The target was a Barstar (barnase inhibitor) domain-containing protein.

Target sequence: MTGLTRWPGRYTDRHGTEEIVFETDGRELIRTTIRGVAFEGDMMDDLGALGGEPPELPFSFFDGGLCSCLLEWEVPLPVDVAGDGVRPGVLHCALRMGDPAGPGRGPDAQTLSAALRLDGHEYHVVDGPGDLEHALHALQRELPRAARLRACVACAWSDYHPAGSPMMAGLACFRDAKDLYRRVDGKHGPHGIFAVWHAQTELVQETWLCEEFEHRTSDHGYRGPFPYRGSL

Starting nanobody, numbered sequentially along the chain: EVQLQASGGGLVQPGGSLRLSCAASGITKRRTVMSWYRQAPGKQREVVATISRRSNTDYQDSVEGRFTISRDMAKNTVYLQMNSLKPEDTAVYFCNALDLHNIDKEYWGQGTQVTVSS

In silico complex, binder last:
Amino acid sequence: MTGLTRWPGRYTDRHGTEEIVFETDGRELIRTTIRGVAFEGDMMDDLGALGGEPPELPFSFFDGGLCSCLLEWEVPLPVDVAGDGVRPGVLHCALRMGDPAGPGRGPDAQTLSAALRLDGHEYHVVDGPGDLEHALHALQRELPRAARLRACVACAWSDYHPAGSPMMAGLACFRDAKDLYRRVDGKHGPHGIFAVWHAQTELVQETWLCEEFEHRTSDHGYRGPFPYRGSL
Amino acid sequence: EVQLQASGGGLVQPGGSLRLSCAASGITKRRTVMSWYRQAPGKQREVVATISRRSNTDYQDSVEGRFTISRDMAKNTVYLQMNSLKPEDTAVYFCNALDLHNIDKEYWGQGTQVTVSS
């Protein structure tokens, strides 16, 4: 296991704003400390307090996960630029989670904004779909045609579980089962993602990157092409 | 320790309805998805419906519009409402819990028989 990576971040709720640091292994672990309380989870929109919900501090929770707040973080996101090689990008994400909607009902809203800084320019997705997968698809469309995101979300060998929540989490890598994975054509049936889910090598975050990266150029798998063709 | 207790099966006529229940305990990961699978005699076990802890749902095509998966978060119980039942729905139904981040942490309940016949 590699050591933890640190992301600068920010926490905001009705009681104020705090600069924080997220620690992550690029896979299944996200940690931070907010107002002296340790939080941990396996995706950004489901962080829980390690010592239980502190009654004297004004956090809001739904099903043990932090809500009623704005979480911001910055993460490296390299970009392949045709004729210019790999350029360093920095992705800024802002996740707004709303209030619990009532007994047993989750937060009333979840929105995600993203901005990529690349070569002195900024490319924005503001108040887009409420998950990182859709935000990164939209971002790829805002980039120049010569520029392609270089991360696991854009990889030929990665896919999501249909019930998953793509928020810095849950992207399965099938690099050790490429023949099986390239035959996947949807959700269900003998060639569906449910049938092959256990053949994954590991789960990674959307912005992860490994040495076996290949750009996704076809519409195979459950999730189809990157970016989506003609999507909203 | 994760334990899953499925119940609610039975014999019903075509066009009838049944409601399956899966009481779950010991689930600590928020990323755990709950599913109903079924297995007809001589067939492979297949996923029927899936629900995340945040209530995102997914259905097999053959049951969409007829079956509804839901959960009671206070009781830690997952339900499968099965309407407009057909003979081809006859199977043993299993409750499943899967930690999406660790495939070695998949748990199965005991099956409950659903039989659709006149």
């Amino acid at each position: 296991m590699t050591g933890l990576t640190r992301w600068p971040g920010r926490y905001t709720d009705r009681h104020g704003t705090e600069e924080i640091v997220f620690e992550t292994d690029g896979r299944e672990l996200i940690r931070t400390t907010i107002r002296g309380v340790a939080f941990e989870g396996d995706m950004m929109d489901d962080l829980g307090a390690l010592g239980g919900e502190p009654p004297e501090l004004p956090f809001s929770f739904f099903d043990g996960g932090l809500c009623s707040c704005l979480l911001e973080w910055e993460v490296p996101l390299p970009v392949d630029v045709a004729g210019d090689g790999v350029r360093p990008g920095v992705l800024h994400c802002a996740l707004r989670m709303g209030d619990p909607a009532g007994p047993g009902r989750g937060p009333d809203a979840q929105t995600l904004s993203a901005a990529l800084r690349l070569d002195g320019h900024e490319y924005h997705v503001v108040d887009g779909p409420g998950d990182l997968e859709h935000a990164l698809h939209a971002l790829q469309r805002e980039l120049p045609r010569a520029a392609r995101l270089r991360a696991c979300v854009a990889c030929a060998w990665s896919d999501y579980h249909p019930a998953g929540s793509p928020m810095m989490a849950g992207l399965a890598c099938f690099r050790d089962a490429k023949d099986l994975y390239r035959r996947v054509d949807g959700k269900h049936g003998p060639h569906g993602i449910f049938a092959v889910w256990h053949a994954q090598t590991e789960l990674v975050q959307e912005t992860w990157l490994c040495e076996e990266f290949e750009h996704r150029t076809s519409d195979h798998g459950y999730r189809g092409p990157f970016p989506y063709r003609g999507s909203l | 320790e994760v334990q899953l207790q499925a119940s609610g099966g039975g014999l019903v006529q075509p066009g009838g309805s049944l409601r399956l229940s899966c009481a779950a305990s010991g689930i600590t990961k928020r990323r755990t998805v709950m599913s109903w699978y079924r297995q007809a005699p001589g067939k492979q076990r297949e996923v029927v419906a899936t629900i995340s802890r945040r209530s995102n749902t997914d259905y097999q095509d053959s049951v969409e519009g007829r079956f509804t998966i839901s959960r009671d978060m206070a009781k830690n119980t997952v339900y499968l409402q099965m309407n407009s039942l057909k003979p081809e729905d006859t199977a043993v139904y299993f409750c499943n819990a899967l930690d999406l981040h660790n495939i070695d942490k998949e748990y199965w309940g005991q099956g409950t028989q659903v039989t659709v016949s006149s």

All structures and binding effects here were computed, not measured, and would need experimental confirmation.

The first mutant changed L to D at position 100, in CDR3, and was predicted to bind less tightly than the starting design. The leucine had rested against the target's H161 and W197, whereas the mutant could not be placed reliably. A short, charged side chain was probably a poor substitute beside those rings. L100 stayed.

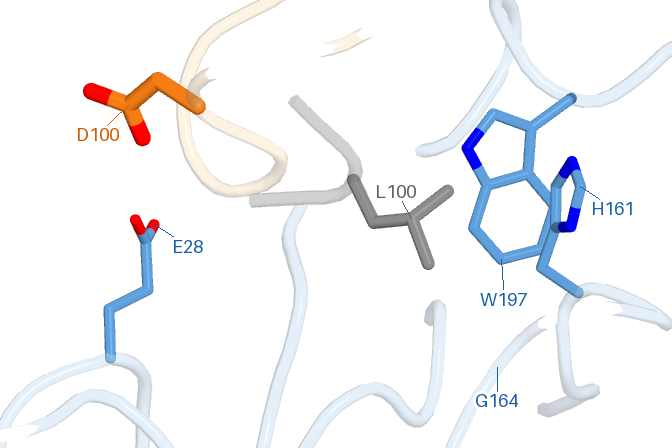
L to D at position 100, overlaid on the earlier pose, with the old side chain gray, the new one orange and target residues including H161 and W197 blue. Dashes in these pictures mark polar contacts in a single prediction; the text goes by what most predictions agree on, which may be fewer bonds.

According to the structural model, N to I at position 56 together with H to R at position 101 increased binding. In CDR2, N56 had only grazed target G164, while I56 packed against target A163 and S165. In CDR3, R101 gave up the histidine's contacts with target D42 and A169, kept those with E28 and L203, and added a salt bridge to E28. Better packing, charge pairing or both could have helped. Both changes were carried forward.

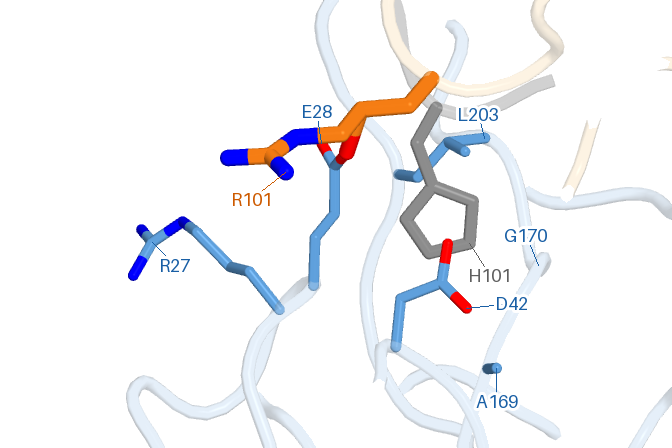
H to R at position 101, near target E28, D42, A169 and L203.

Changing S to N at position 52 made the binder worse in the prediction. The serine's packing against target A163 became a hydrogen bond to that residue's backbone. The binder's I56 also lost A163, and its R101 lost the salt bridge to target E28, which may have outweighed the new bond. S52 was kept.

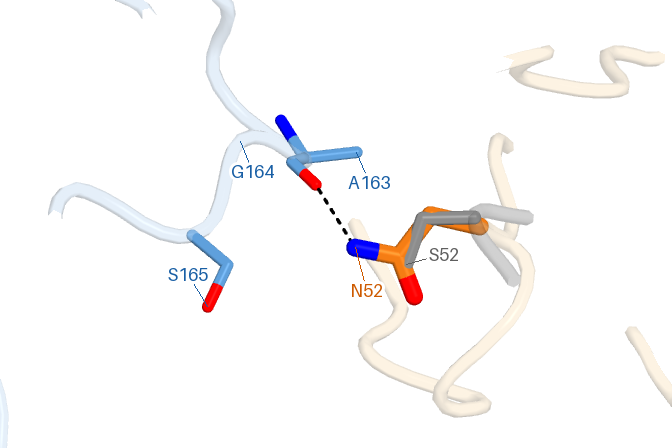
S to N at position 52, beside target A163, G164 and S165.

Taken alone, D to Q at position 58 was expected to give far weaker binding than the best design so far. D58 had packed against target P162 and K187, formed a salt bridge with K187 and hydrogen-bonded to H188. The mutant had no dependable pose, but glutamine's missing charge and extra length were plausible causes. D58 stayed.

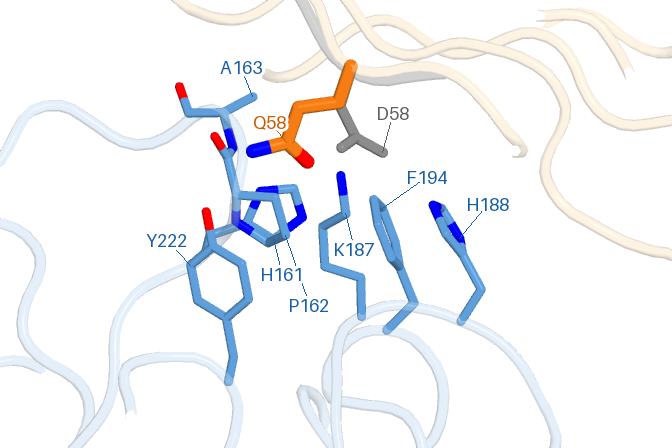
D to Q at position 58, overlaid on the earlier pose near target P162, K187, H188 and F194.

In the model, I to P at position 56 decreased binding. Proline kept no stable contact where isoleucine had covered target A163 and S165, and its ring may also have constrained the loop. New hydrogen bonds from binder S52 and S55 to the target's A163 backbone apparently did not compensate, and I56 was retained.

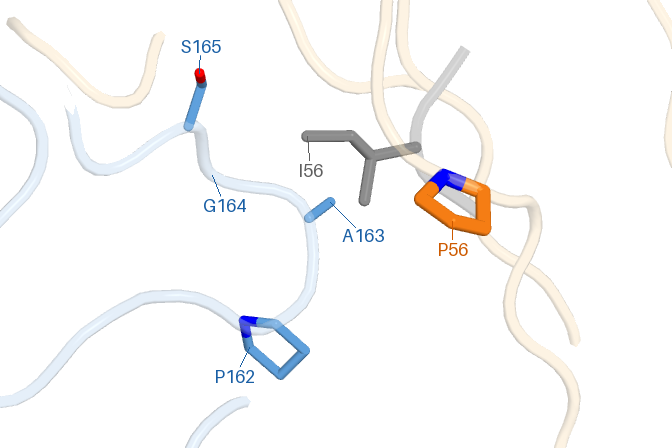
I to P at position 56, beside target P162 through S165.

Pairing S to T at position 52 with D to E at position 58 made predicted binding far worse. The complex was too uncertain to show what became of the serine's contact with target A163 or the aspartate's bonds to target K187 and H188. Glutamate preserved the charge, so its extra length may have mattered, but the branched threonine could also have been responsible. Neither was kept.

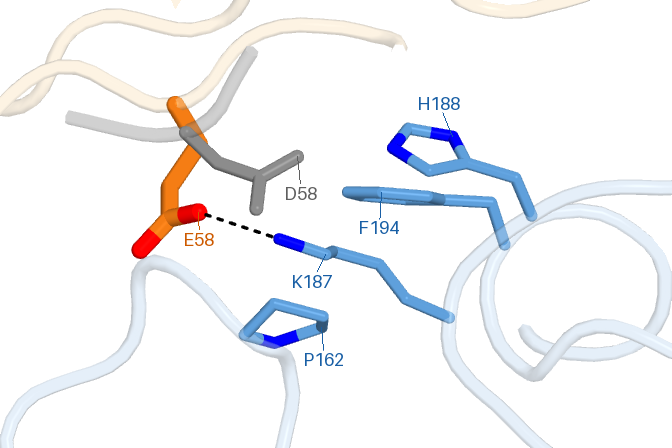
D to E at position 58, near target P162, K187, H188 and F194.

The mutant with D to Y at position 58 and I to P at position 103 was predicted to bind far less tightly than the best design so far. It put a bulky, neutral ring where the aspartate had paired with target K187, and replaced an isoleucine that lay against target H198 and Q200. No reliable pose emerged, and this mutant could not separate the two effects. It was dropped.

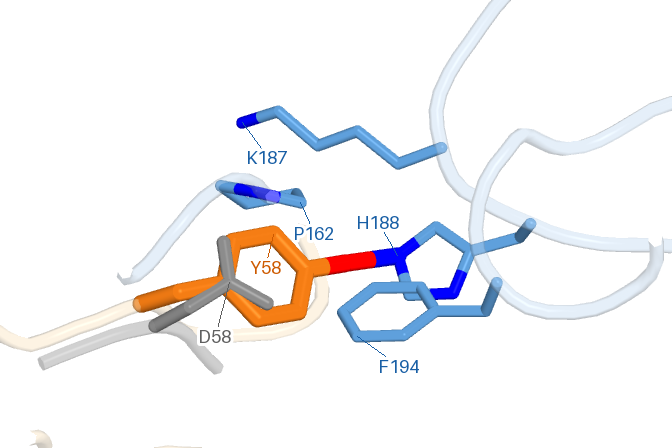
D to Y at position 58, near target P162, K187, H188 and F194.

According to the model, M to I at position 34, in CDR1, greatly increased binding. Neither residue made steady contact with the target. Elsewhere, binder R54 traded a hydrogen bond to target Q110 for a salt bridge with target D46, and the backbone of binder L100 gained a hydrogen bond to target W197. The effect was presumably indirect, perhaps through internal packing that repositioned the loops. I34 was carried forward.

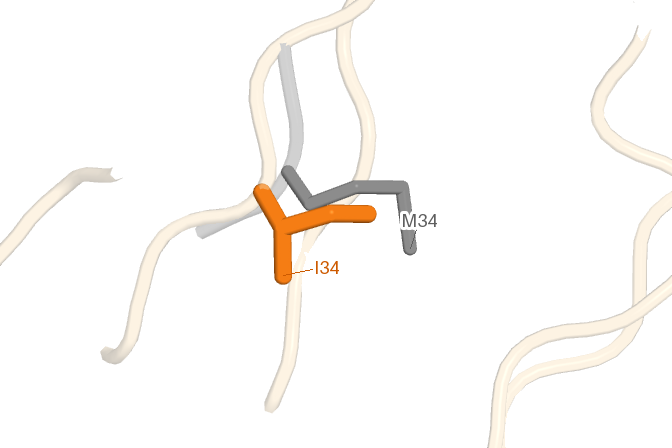
M to I at position 34, with no target residue close enough to draw.

Changing T to V at position 50 and I to L at position 56 left the binder far worse in the prediction. V50 touched target A163 and F194 just as threonine had, but L56 only brushed target A163 and G164, losing isoleucine's packing on A163 and S165. That suggested shape mattered at position 56, although losing the threonine hydroxyl may also have contributed. Both changes were discarded.

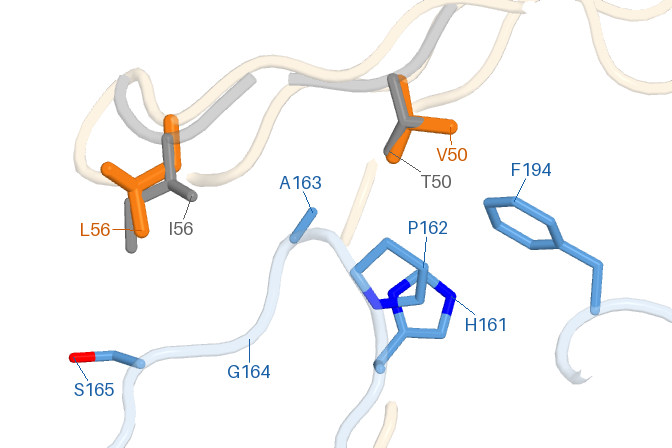
T to V at position 50 and I to L at position 56, near target A163, G164, S165 and F194.

Taken alone, I to P at position 103 was predicted to give tighter binding than the best design so far. Proline kept the contacts with target H198 and Q200, added packing against W197, and formed a backbone hydrogen bond to H198. Its ring may have held CDR3 in a suitable shape. P103 was adopted, and the result pointed to Y58 as the likelier problem in the earlier pair, although that mutant had also lacked I34.

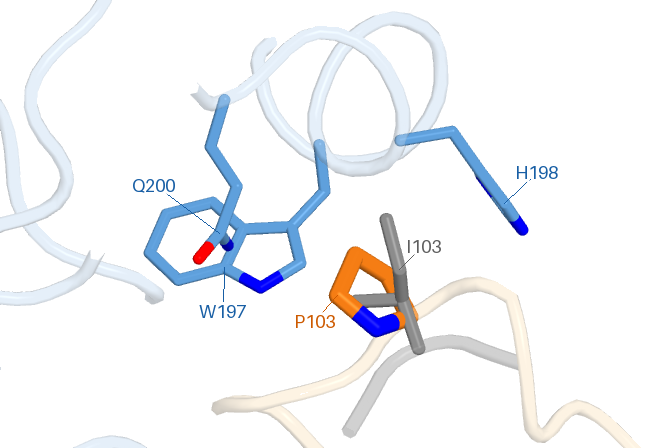
I to P at position 103, beside target W197, H198 and Q200.

In the structural model, L to P at position 98 with D to E at position 104 sharply decreased binding. L98 had only skimmed target W197 and H198, and D104 only H198, so those contacts explained little. The mutant could not be positioned with confidence. Proline may have distorted the base of CDR3, but its effect was not isolated. Neither change was kept.

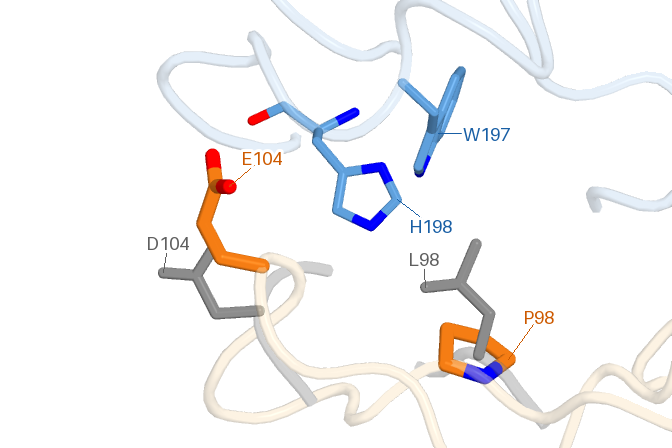
L to P at position 98 and D to E at position 104, overlaid on the earlier pose near target W197 and H198.

With S to G at position 52 and R to K at position 54, the binder was predicted to bind about the same. Position 52 hardly touched target A163 either way. Lysine kept arginine's hydrogen bond to the target's D45 backbone, moved the salt bridge from D46 to D45, and reached Q110. Binder R53 picked up target D46, while binder R31 lost packing. The exchanges seemed to balance, and the best design so far was unchanged.

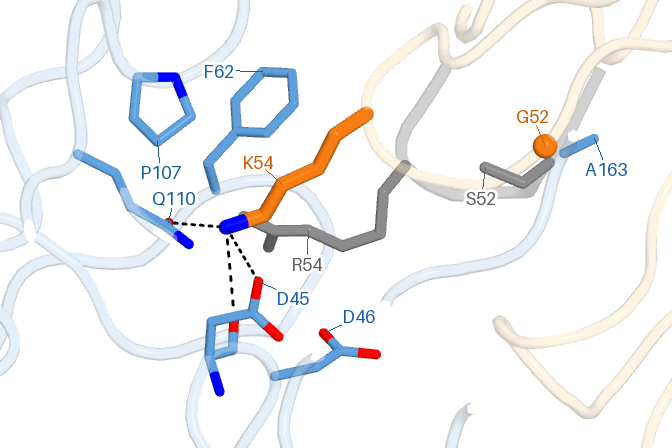
S to G at position 52 and R to K at position 54, near target D45, D46, Q110 and A163.

The mutant combining R to I at position 54 and P to A at position 103 was expected to bind far less tightly than the best design so far. I54 lost the arginine's bonds to target D45 and D46. A103 still touched target H198 but lost the hydrogen bond to it and the packing on W197 and Q200. Either set of losses could have driven the result, and the mutant was dropped.

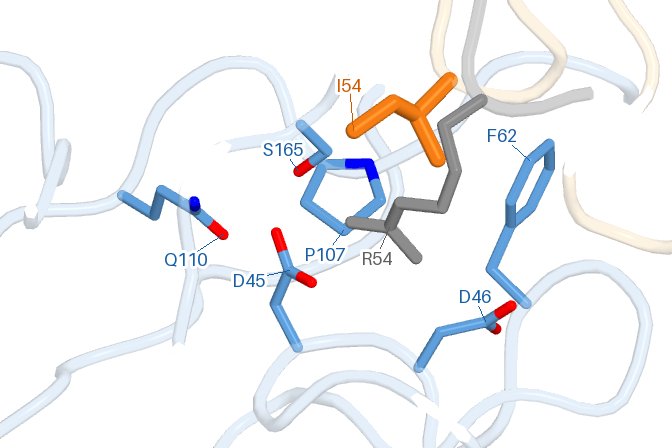
R to I at position 54, near target D45, D46, Q110 and S165.

According to the model, V to P at position 33 with P to D at position 103 greatly reduced binding. V33 had made only glancing contact with target H161 and A163, whereas P103 had sat against target W197, H198 and Q200. No trustworthy pose was found. Proline might have strained CDR1, or aspartate might have suited the aromatic patch poorly. Both original residues stayed.

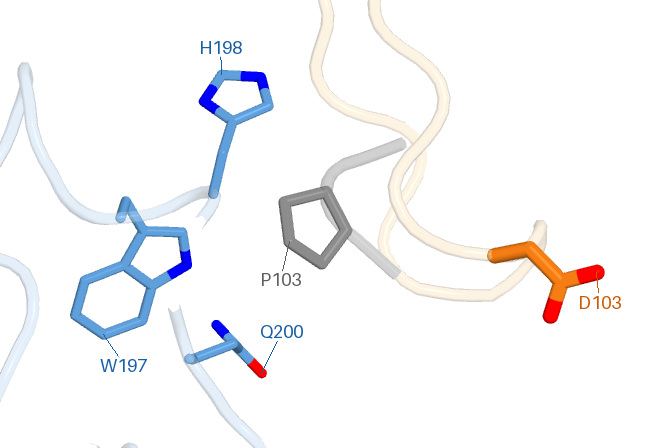
P to D at position 103, overlaid on the earlier pose beside target W197, H198 and Q200.

Changing Y to R at position 59 and D to F at position 104 made computed binding far worse. Before and after, position 59 only grazed target K187 and H188, and position 104 target H198. Among shifts elsewhere, binder D58 lost target F194, and binder R101 exchanged a hydrogen bond to the target's R27 backbone for a salt bridge with E28. The contacts did not explain so large a drop. Neither change was adopted.

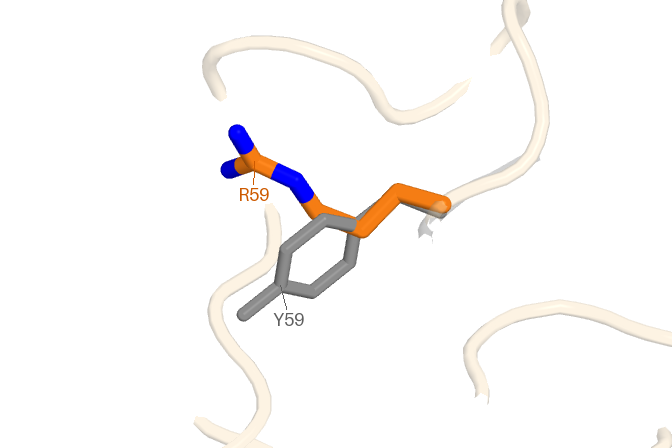
Y to R at position 59, with no target residue close enough to draw.

On its own, R to Y at position 31 was predicted to leave binding about as tight as in the best design so far. Tyrosine kept the contacts with target M43 and L203 but lost A169 and the salt bridge to D42. In exchange, it packed against target G164, S165 and G170 and hydrogen-bonded to the S165 backbone. The trade appeared even, and R31 stayed.

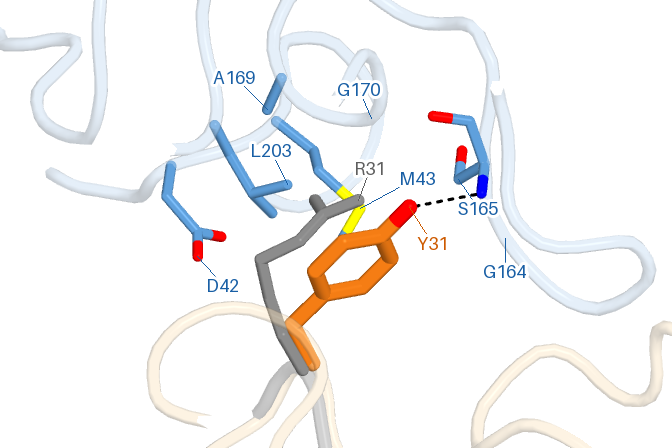
R to Y at position 31, near target D42, M43, S165, G170 and L203.

The best design overall carried M to I at position 34, N to I at position 56, H to R at position 101 and I to P at position 103. It was predicted to bind far better than the start, with a confidently modelled interface.

Final sequence: EVQLQASGGGLVQPGGSLRLSCAASGITKRRTVISWYRQAPGKQREVVATISRRSITDYQDSVEGRFTISRDMAKNTVYLQMNSLKPEDTAVYFCNALDLRNPDKEYWGQGTQVTVSS

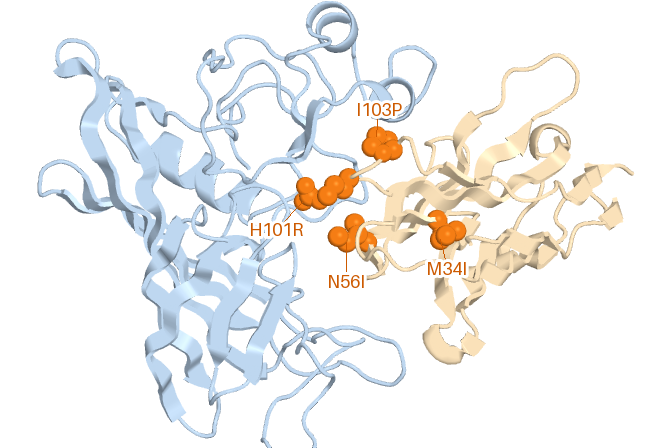
The final complex, with the target pale blue, the binder pale orange and the changed side chains as orange spheres.

Overall, the predictions favored positive side chains facing the target's acidic loops. Binder R30, R53 and R54 engaged target D45, D46 and D63, while binder R31 and R101 paired with target D42. Tyrosine was tolerated at position 31, as was lysine at 54 alongside glycine at 52. The target's K187 and H188 were best served by a short, acidic aspartate at binder position 58.

Elsewhere the predictions favored close packing: binder I56 on target A163 and S165, binder T50 on target A163 and F194, and binder L100 and P103 around target W197. Isoleucine at position 34 helped without steady target contact. The predictions argued against replacing D58, or placing aspartate at 100, asparagine at 52 or proline at 56. On the weaker evidence of paired changes, they also discouraged leucine at 56, isoleucine at 54, alanine or aspartate at 103, and proline at 33 or 98.